# A nanobody against a Microgenomates endonuclease

Target, an endonuclease from the Microgenomates group: MFYTYILIGVKCPKTYVGHTNDWERRLLKHNSGYGVFTKRYGPWKIIHKEEFLTEKESIKREKYFKSAAGRRWMKKNLFENARVAER

Starting nanobody, numbered sequentially rather than by an antibody scheme: QVQLVESGGGLVQAGDSLTLSCAASGRTSRTVAMGWFRQHPGKEREFVASIIVRLGVTYYADSVKGRFTISRDDVKNMVYLQMNSLKPEDTAVYYCAATEGMEGYDDPNKYDYWGQGTQVTVSS

Backbone model:
Amino acid sequence: MFYTYILIGVKCPKTYVGHTNDWERRLLKHNSGYGVFTKRYGPWKIIHKEEFLTEKESIKREKYFKSAAGRRWMKKNLFENARVAER
Amino acid sequence: QVQLVESGGGLVQAGDSLTLSCAASGRTSRTVAMGWFRQHPGKEREFVASIIVRLGVTYYADSVKGRFTISRDDVKNMVYLQMNSLKPEDTAVYYCAATEGMEGYDDPNKYDYWGQGTQVTVSS
Repeated sequence: MFYTYILIGVKCPKTYVGHTNDWERRLLKHNSGYGVFTKRYGPWKIIHKEEFLTEKESIKREKYFKSAAGRRWMKKNLFENARVAER
Repeated sequence: QVQLVESGGGLVQAGDSLTLSCAASGRTSRTVAMGWFRQHPGKEREFVASIIVRLGVTYYADSVKGRFTISRDDVKNMVYLQMNSLKPEDTAVYYCAATEGMEGYDDPNKYDYWGQGTQVTVSS
């Protein structure tokens, strides 16, 4: 199994998009300071994860989330307070 | 399209606590984050705290970390600022603000909607 994931910084307002074949181990690496870049802006909280059969699909989805269209998708689906819209 | 109303300001002594409230109404479905800003006499507005409303992720200015807490009541569409261990330097007009953008949660220029402000005065 392969994953595309989106993190948000708990102390620093940064968003991170990545892919992995082991989601739980990858999150531990980000929050333990093993990765140079993600240690700098950690700790991190997951806000979205998608599962794929192939690494190629997970990389393609990662590139999408890093695009302008992907950022619009993230705003609408992960950030906006849509559940109160119809009240 | 979004209206914000602050309440809970007042005069307190150094070391006291105070809770500010912000009621949001109108078309709030596109709101991404809400925040508190403050304006000291003769100064520009400065960031205090913000919350990404759907995710519950919070951010704080260094000057208030450990003393202030931002929180949200989803049902009431309310945002709160709990202010503990208040100092005379915390004296300011406090504004609630809301943004539909995904960036600059600590930047007042990125906020689309503003309340009228509530005065907090901390005497020594």

All structures and binding effects here come from computation, not from measurement.

## The CDR loops around target Phe79

The first mutant is Arg30His + Val32His. Binder Arg30 rests on target Glu80 near the like-charged Lys75, and Val32 touches target Lys75, Phe79 and Glu80. Against the target, the pair makes for a far worse predicted binder. No reliable pose emerges; histidine may be too bulky or polar beside Phe79. The starting sequence remains the working design.

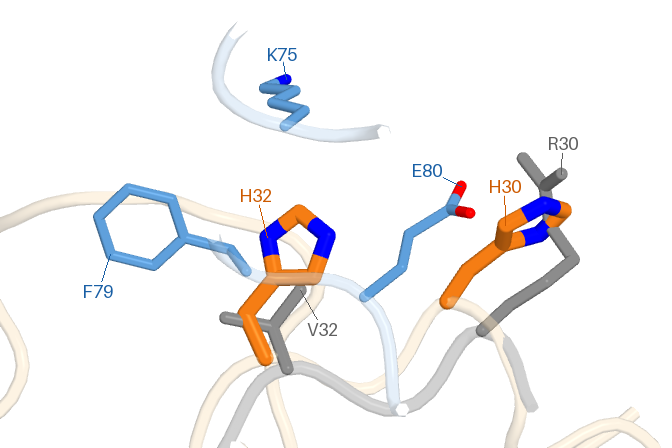
Arg30His + Val32His, with old side chains gray, new ones orange, and target Lys75, Phe79 and Glu80 blue. Only one of the repeated predictions is pictured each time, with dashes for its possible hydrogen bonds; a bond that most other predictions lack is treated as absent in the text.

Met102Ile + Tyr105Ser alters CDR3, where Met102 lies against target Arg71, Lys75 and Phe79, and Tyr105 against target Pro13. Note on this pair: predicted binding goes up. Ile102 meets target Met74, Lys75 and Phe79, while Ser105 only grazes Pro13. Binder Glu100 gains a salt bridge to target Lys75, and binder Tyr59 and Glu103 reach target Val10 and Lys14, respectively. The more compact side chains may let the loop settle closer. This becomes the working design.

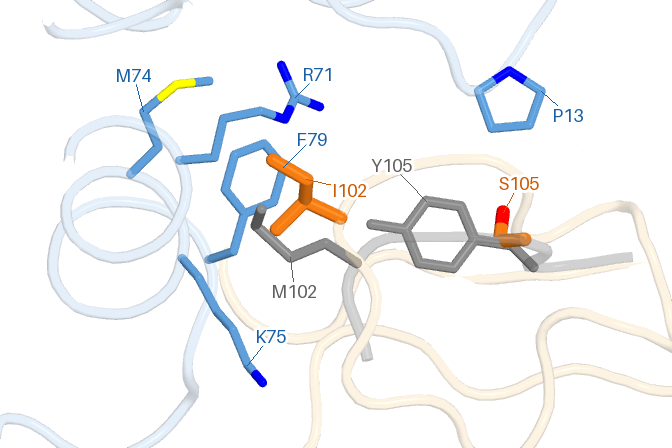
Met102Ile + Tyr105Ser beside target Pro13, Arg71, Met74, Lys75 and Phe79.

Val53Asp + Arg54Leu + Leu55Ile changes CDR2. Val53 touches target Asn81, and Leu55 target Ile47 and Phe79. Arg54 lies along target residues 78–80 and hydrogen-bonds to the backbone of Asn77 and Glu80. What follows for modelled binding is severe impairment. The binder finds no convincing placement, perhaps partly because leucine cannot supply arginine's hydrogen bonds.

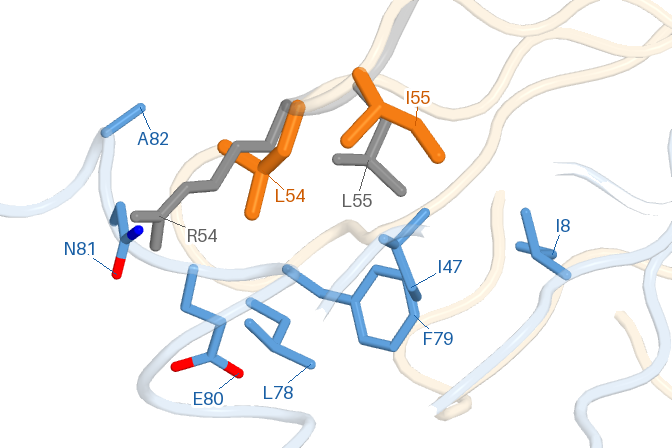
Arg54Leu + Leu55Ile near target Ile47, Leu78, Phe79 and Glu80.

Arg54Lys + Tyr59Met + Glu103Phe replaces that arginine and two other hydrogen-bonding residues. Tyr59 bonds to the target's Gly9 backbone and covers its residues 10–13; Glu103 touches target Lys14, bonds to Thr15 and pairs with Arg71. Put simply, this mutant is predicted to stick far less tightly. Its pose is uncertain, possibly because several polar anchors are disturbed together.

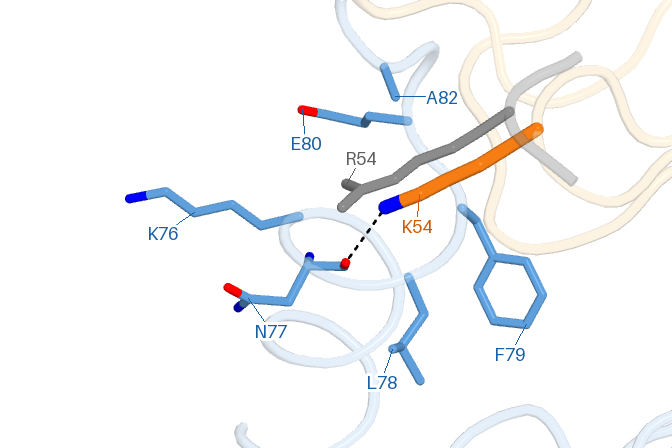
Arg54Lys beside target Asn77, Leu78, Phe79 and Glu80.

Ser29Arg + Arg30Tyr + Glu103Gln neutralizes that glutamate and alters CDR1, where Ser29 makes backbone bonds to target Asn81 and Ala82, and Arg30 touches target Glu80. With these in place, the binder is expected to bind worse. Arg29 keeps the backbone bonds, but Tyr30 scarcely reaches Glu80 and Gln103 holds no lasting contact. Neighbouring CDR3 contacts also go, suggesting that the glutamate helps seat the loop.

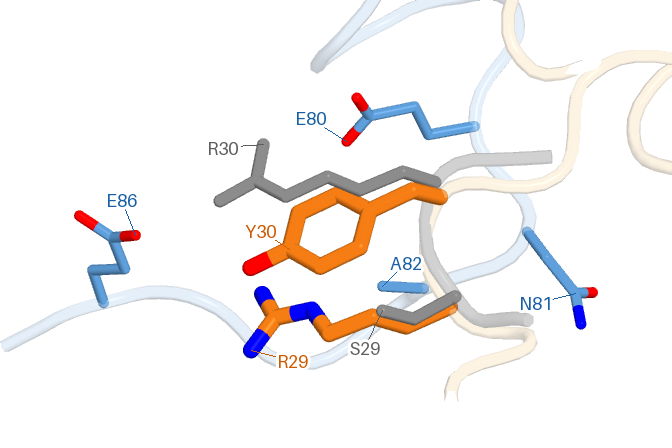
Ser29Arg + Arg30Tyr near target Glu80, Asn81 and Ala82.

Val32Ala + Glu103Trp shrinks the valine on target Lys75 and Phe79 and enlarges the partner of target Thr15 and Arg71. This makes for a much worse binder in the prediction. Ala32 retains only Phe79. Trp103 spreads over target Thr15, Arg71, Lys75 and Phe79, but its bulk apparently cannot offset the lost polar bonds and reduced packing at binder position 32.

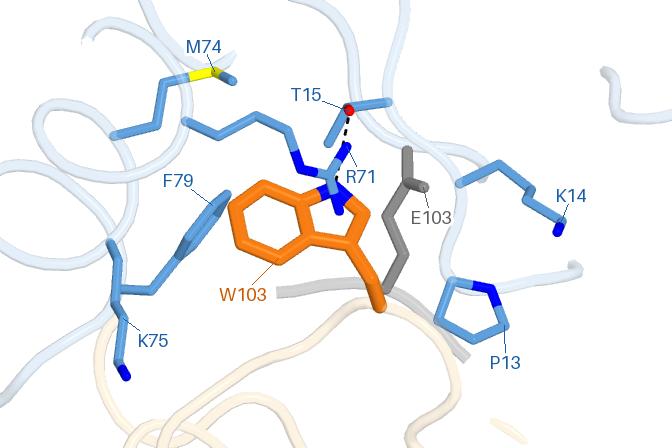
Glu103Trp among target Thr15, Arg71, Lys75 and Phe79.

Arg54Trp + Glu103Gln changes the side chains bonded to the target's Asn77 and Glu80 backbone and to its Thr15 and Arg71. Note on this mutant: computed binding goes down sharply. No dependable pose remains; a rigid indole probably cannot reproduce arginine's bonding geometry, and glutamine cannot form a salt bridge.

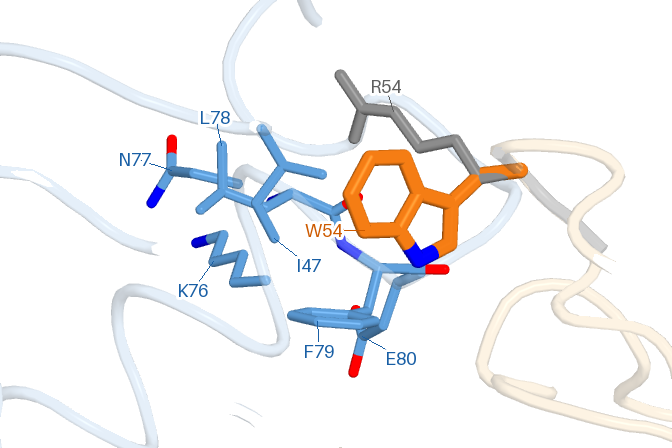
Arg54Trp, laid onto the working design's pose, near target Asn77, Phe79 and Glu80.

## CDR3 along target Pro13 to Thr15

The working design still carries only Met102Ile + Tyr105Ser when Ile102Leu + Gly104Glu + Ser105Gly is tried. Ile102 sits on target Met74, Lys75 and Phe79; Gly104 shares a backbone bond with target Pro13, which Ser105 brushes. The predicted consequence is impaired binding. Leu102 keeps only Phe79, and Glu104 loses the backbone bond. Despite some new contacts elsewhere, the loop seems to fit less well.

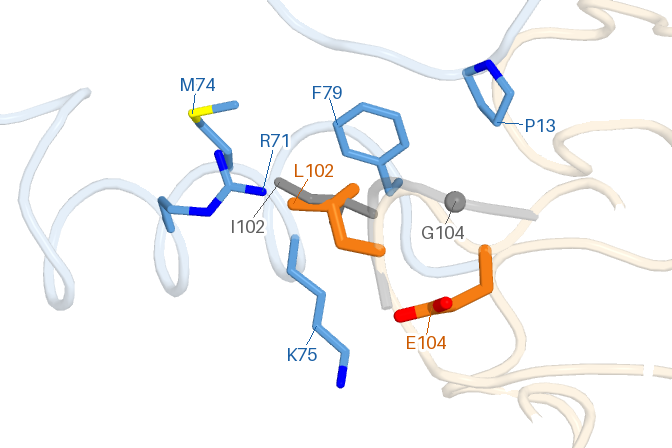
Ile102Leu + Gly104Glu beside target Pro13, Met74, Lys75 and Phe79.

Ser29Ile + Glu103Ser + Gly104Asp changes, in turn, the partners of target Asn81 and Ala82, of Thr15 and Arg71, and of Pro13. Put simply, the modelled binder sticks less tightly. Asp104 keeps its backbone bond and adds a salt bridge to target Lys14, but Ser103 bonds only to Pro13 and Ile29 loses the bond to Ala82. The new charge pair apparently does not cover these losses.

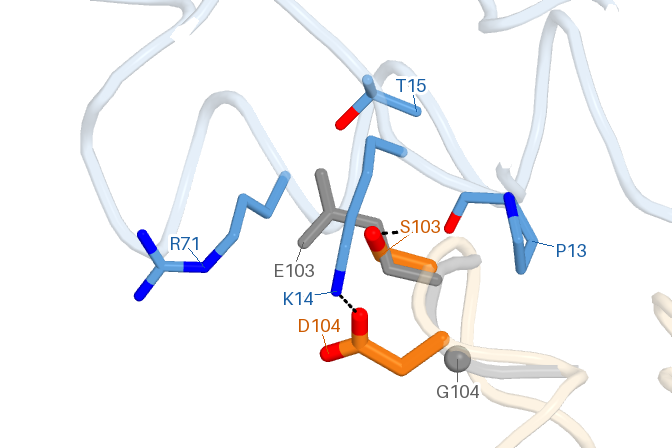
Glu103Ser + Gly104Asp with target Pro13, Lys14, Thr15 and Arg71.

Glu100Ser + Glu103His + Asp106Tyr removes three CDR3 acids, which meet target Lys75, Arg71 and Pro13, respectively. With these replacements, the binder is expected to hold the target less well. Tyr106 still touches Pro13 and His103 bonds to its backbone, but both salt bridges disappear. This basic stretch of target helix probably favors some opposing charge.

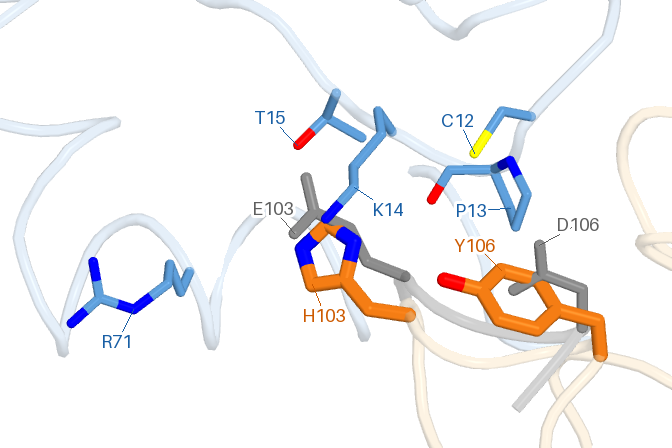
Glu103His + Asp106Tyr near target Pro13, Thr15 and Arg71.

## The hydrophobic patch at target Ile47 and Phe79

Arg30Met + Leu55Tyr + Tyr59Trp alters the contact with target Glu80 and enlarges two CDR2 residues, one on target Ile47 and Phe79, the other along target residues 9–13. It makes for a far worse computed binder. No trustworthy pose is found; the larger rings may crowd surfaces that already fit.

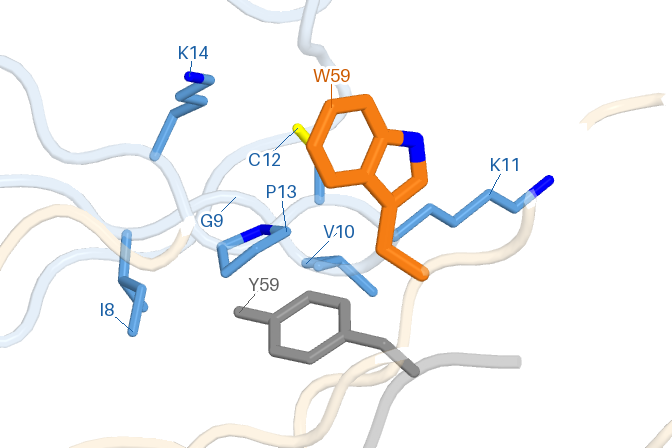
Tyr59Trp along target Ile8 through Lys14.

Ser29Glu + Leu55Val replaces the serine bonded to target Asn81 and Ala82 and shortens that same leucine. Note on these two: predicted binding falls. Glu29 loses Ala82, and Val55 leaves target Phe79 and only skims Ile47 and nearby residues. Valine is probably too short for this patch.

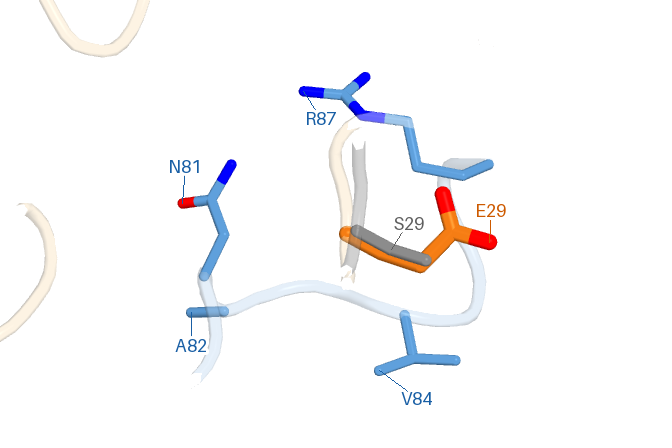
Ser29Glu near target Asn81, Ala82, Val84 and Arg87.

The binder is next changed by Val32Lys + Arg54Gln, at two residues that both lean on target Phe79. What follows is a large predicted impairment. The pose is unresolved, but lysine could be repelled by target Lys75, and glutamine may fall short of the backbone that arginine reaches.

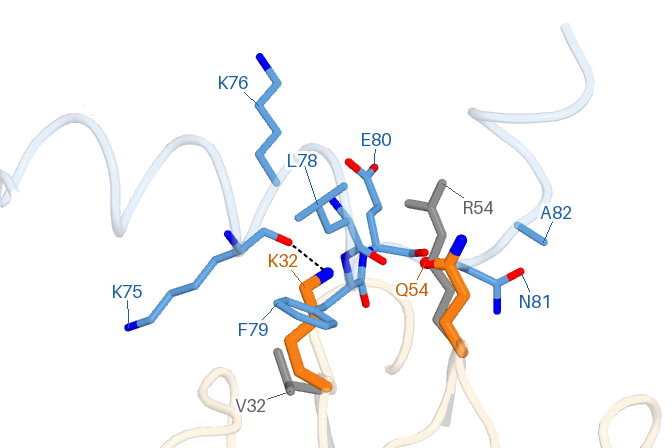
Val32Lys + Arg54Gln around target Lys75, Phe79 and Glu80.

In Val32Ser + Thr58His + Ile102Phe, the old valine and isoleucine share target Lys75 and Phe79, while CDR2 Thr58 grazes target Val10. Put simply, the mutant is modelled to stick much less tightly. Ser32 keeps only Phe79, and His58 stays marginal. Phe102 additionally reaches target Thr15 and Arg71, yet binder Arg54 loses its bond to target Glu80, and binder Glu100 its salt bridge. The ring, the serine or both may shift how the binder sits.

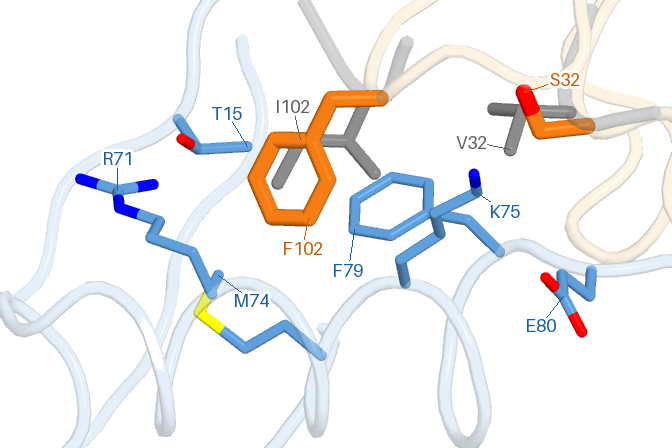
Val32Ser + Ile102Phe among target Thr15, Arg71, Met74, Lys75 and Phe79.

## Target Glu80 and the stretch from Ile8 to Thr15

Arg30Thr + Gly104Asn is made on the same working design, where Arg30 touches target Glu80 and Gly104 bonds to the target's Pro13 backbone. With this pair in place, the binder is expected to bind better. Both contacts survive, and Asn104 adds a hydrogen bond to target Lys14, although binder Glu100 loses a backbone bond to target Lys75. The added bond may help, as may less positive charge near Lys75. Both replacements join the working design.

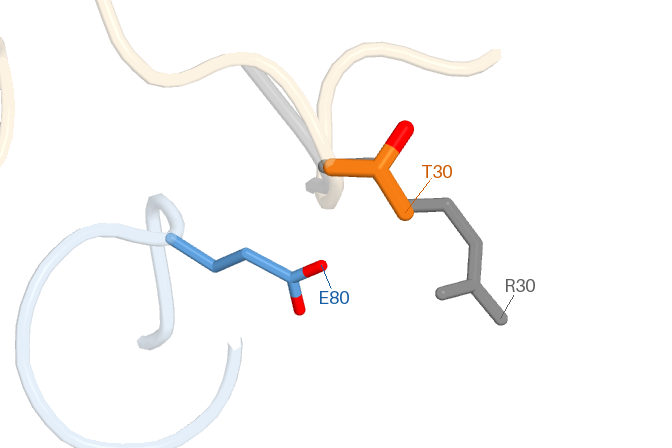
Arg30Thr beside target Glu80.

Ile52Thr + Val57Met + Glu100Gln spans CDR2 and CDR3. Ile52 touches target Phe79, Val57 hardly reaches target Gly9 and Lys45, and Glu100 pairs with target Lys75. The trio makes for a better predicted binder. Thr52 has no persistent contact, but Met57 lies on target Ile8 and Val10, Gln100 hydrogen-bonds to Lys75, and binder framework Asp74 bonds to target Asn81. Methionine's longer nonpolar reach may outweigh what is lost. All three are carried forward.

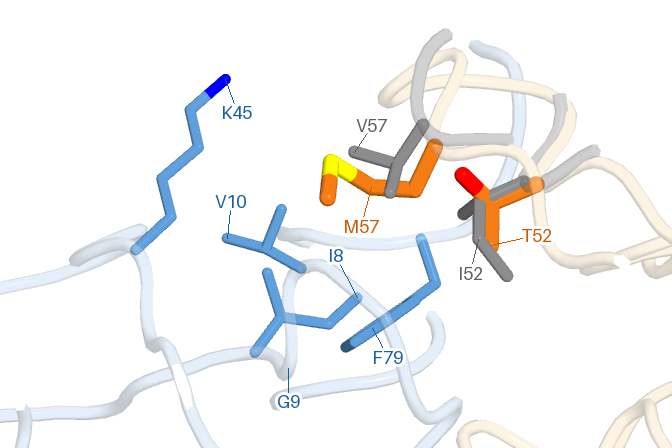
Ile52Thr + Val57Met near target Ile8, Gly9, Val10, Lys45 and Phe79.

Val53Ile + Met57Pro + Glu103Leu replaces a valine that brushes target Phe79 and Asn81, the methionine on target Ile8 and Val10, and the glutamate holding target Thr15 and Arg71. Note on this trio: computed binding drops steeply. No credible pose results; proline may distort CDR2, and leucine offers none of glutamate's polar bonds. The working design stands.

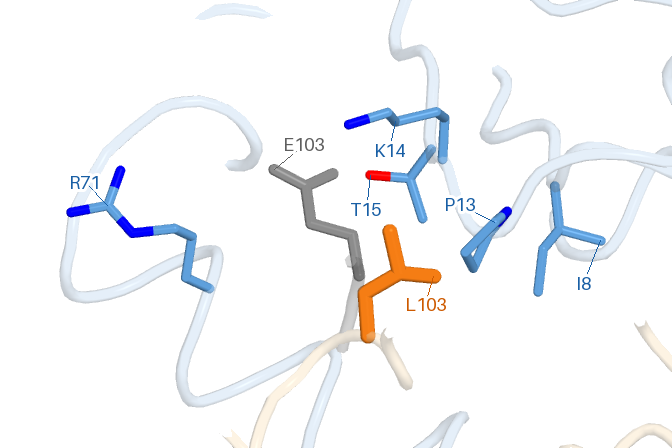
Glu103Leu beside target Pro13, Lys14, Thr15 and Arg71.

## The whole interface

The best design carries Arg30Thr + Ile52Thr + Val57Met + Glu100Gln + Met102Ile + Gly104Asn + Tyr105Ser. It is predicted to bind far better than the start, with a confidently modelled interface.

Its sequence: QVQLVESGGGLVQAGDSLTLSCAASGRTSTTVAMGWFRQHPGKEREFVASITVRLGMTYYADSVKGRFTISRDDVKNMVYLQMNSLKPEDTAVYYCAATQGIENSDDPNKYDYWGQGTQVTVSS

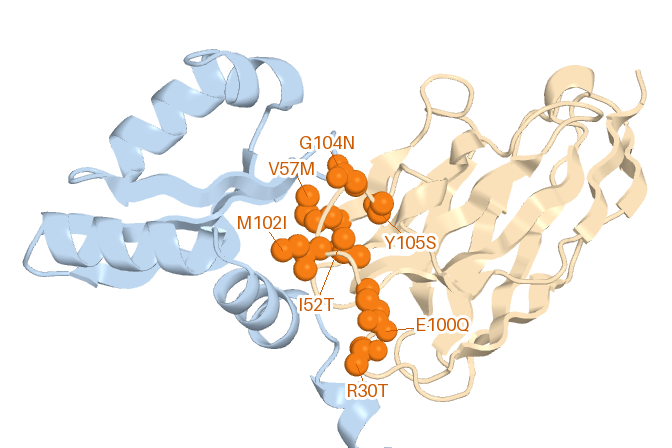
The final complex, with the target pale blue, the binder pale orange, and side chains that differ from the start as orange spheres.

Every mutant combines replacements, so preferences at single positions are inferences. The predictions favor medium-sized aliphatic side chains around target Phe79: binder Val32, Leu55 and Ile102. Around these they favor three polar anchors on the binder: Arg54 on the target's Asn77 and Glu80 backbone, Tyr59 along target Gly9 to Pro13, and Glu103 between target Thr15 and Arg71.

The periphery allows more change. The favored binder has Thr30 by target Glu80, a long nonpolar Met57 on target Ile8 and Val10, and the neutral amides Gln100 and Asn104 bonding to target Lys75 and Lys14. The predictions disfavor mutants that replace an anchor, even with a similar residue, or that shrink, reshape or add rings or charge to the aliphatic core. Extra contact from a large ring does not appear to repay lost hydrogen bonds and salt bridges.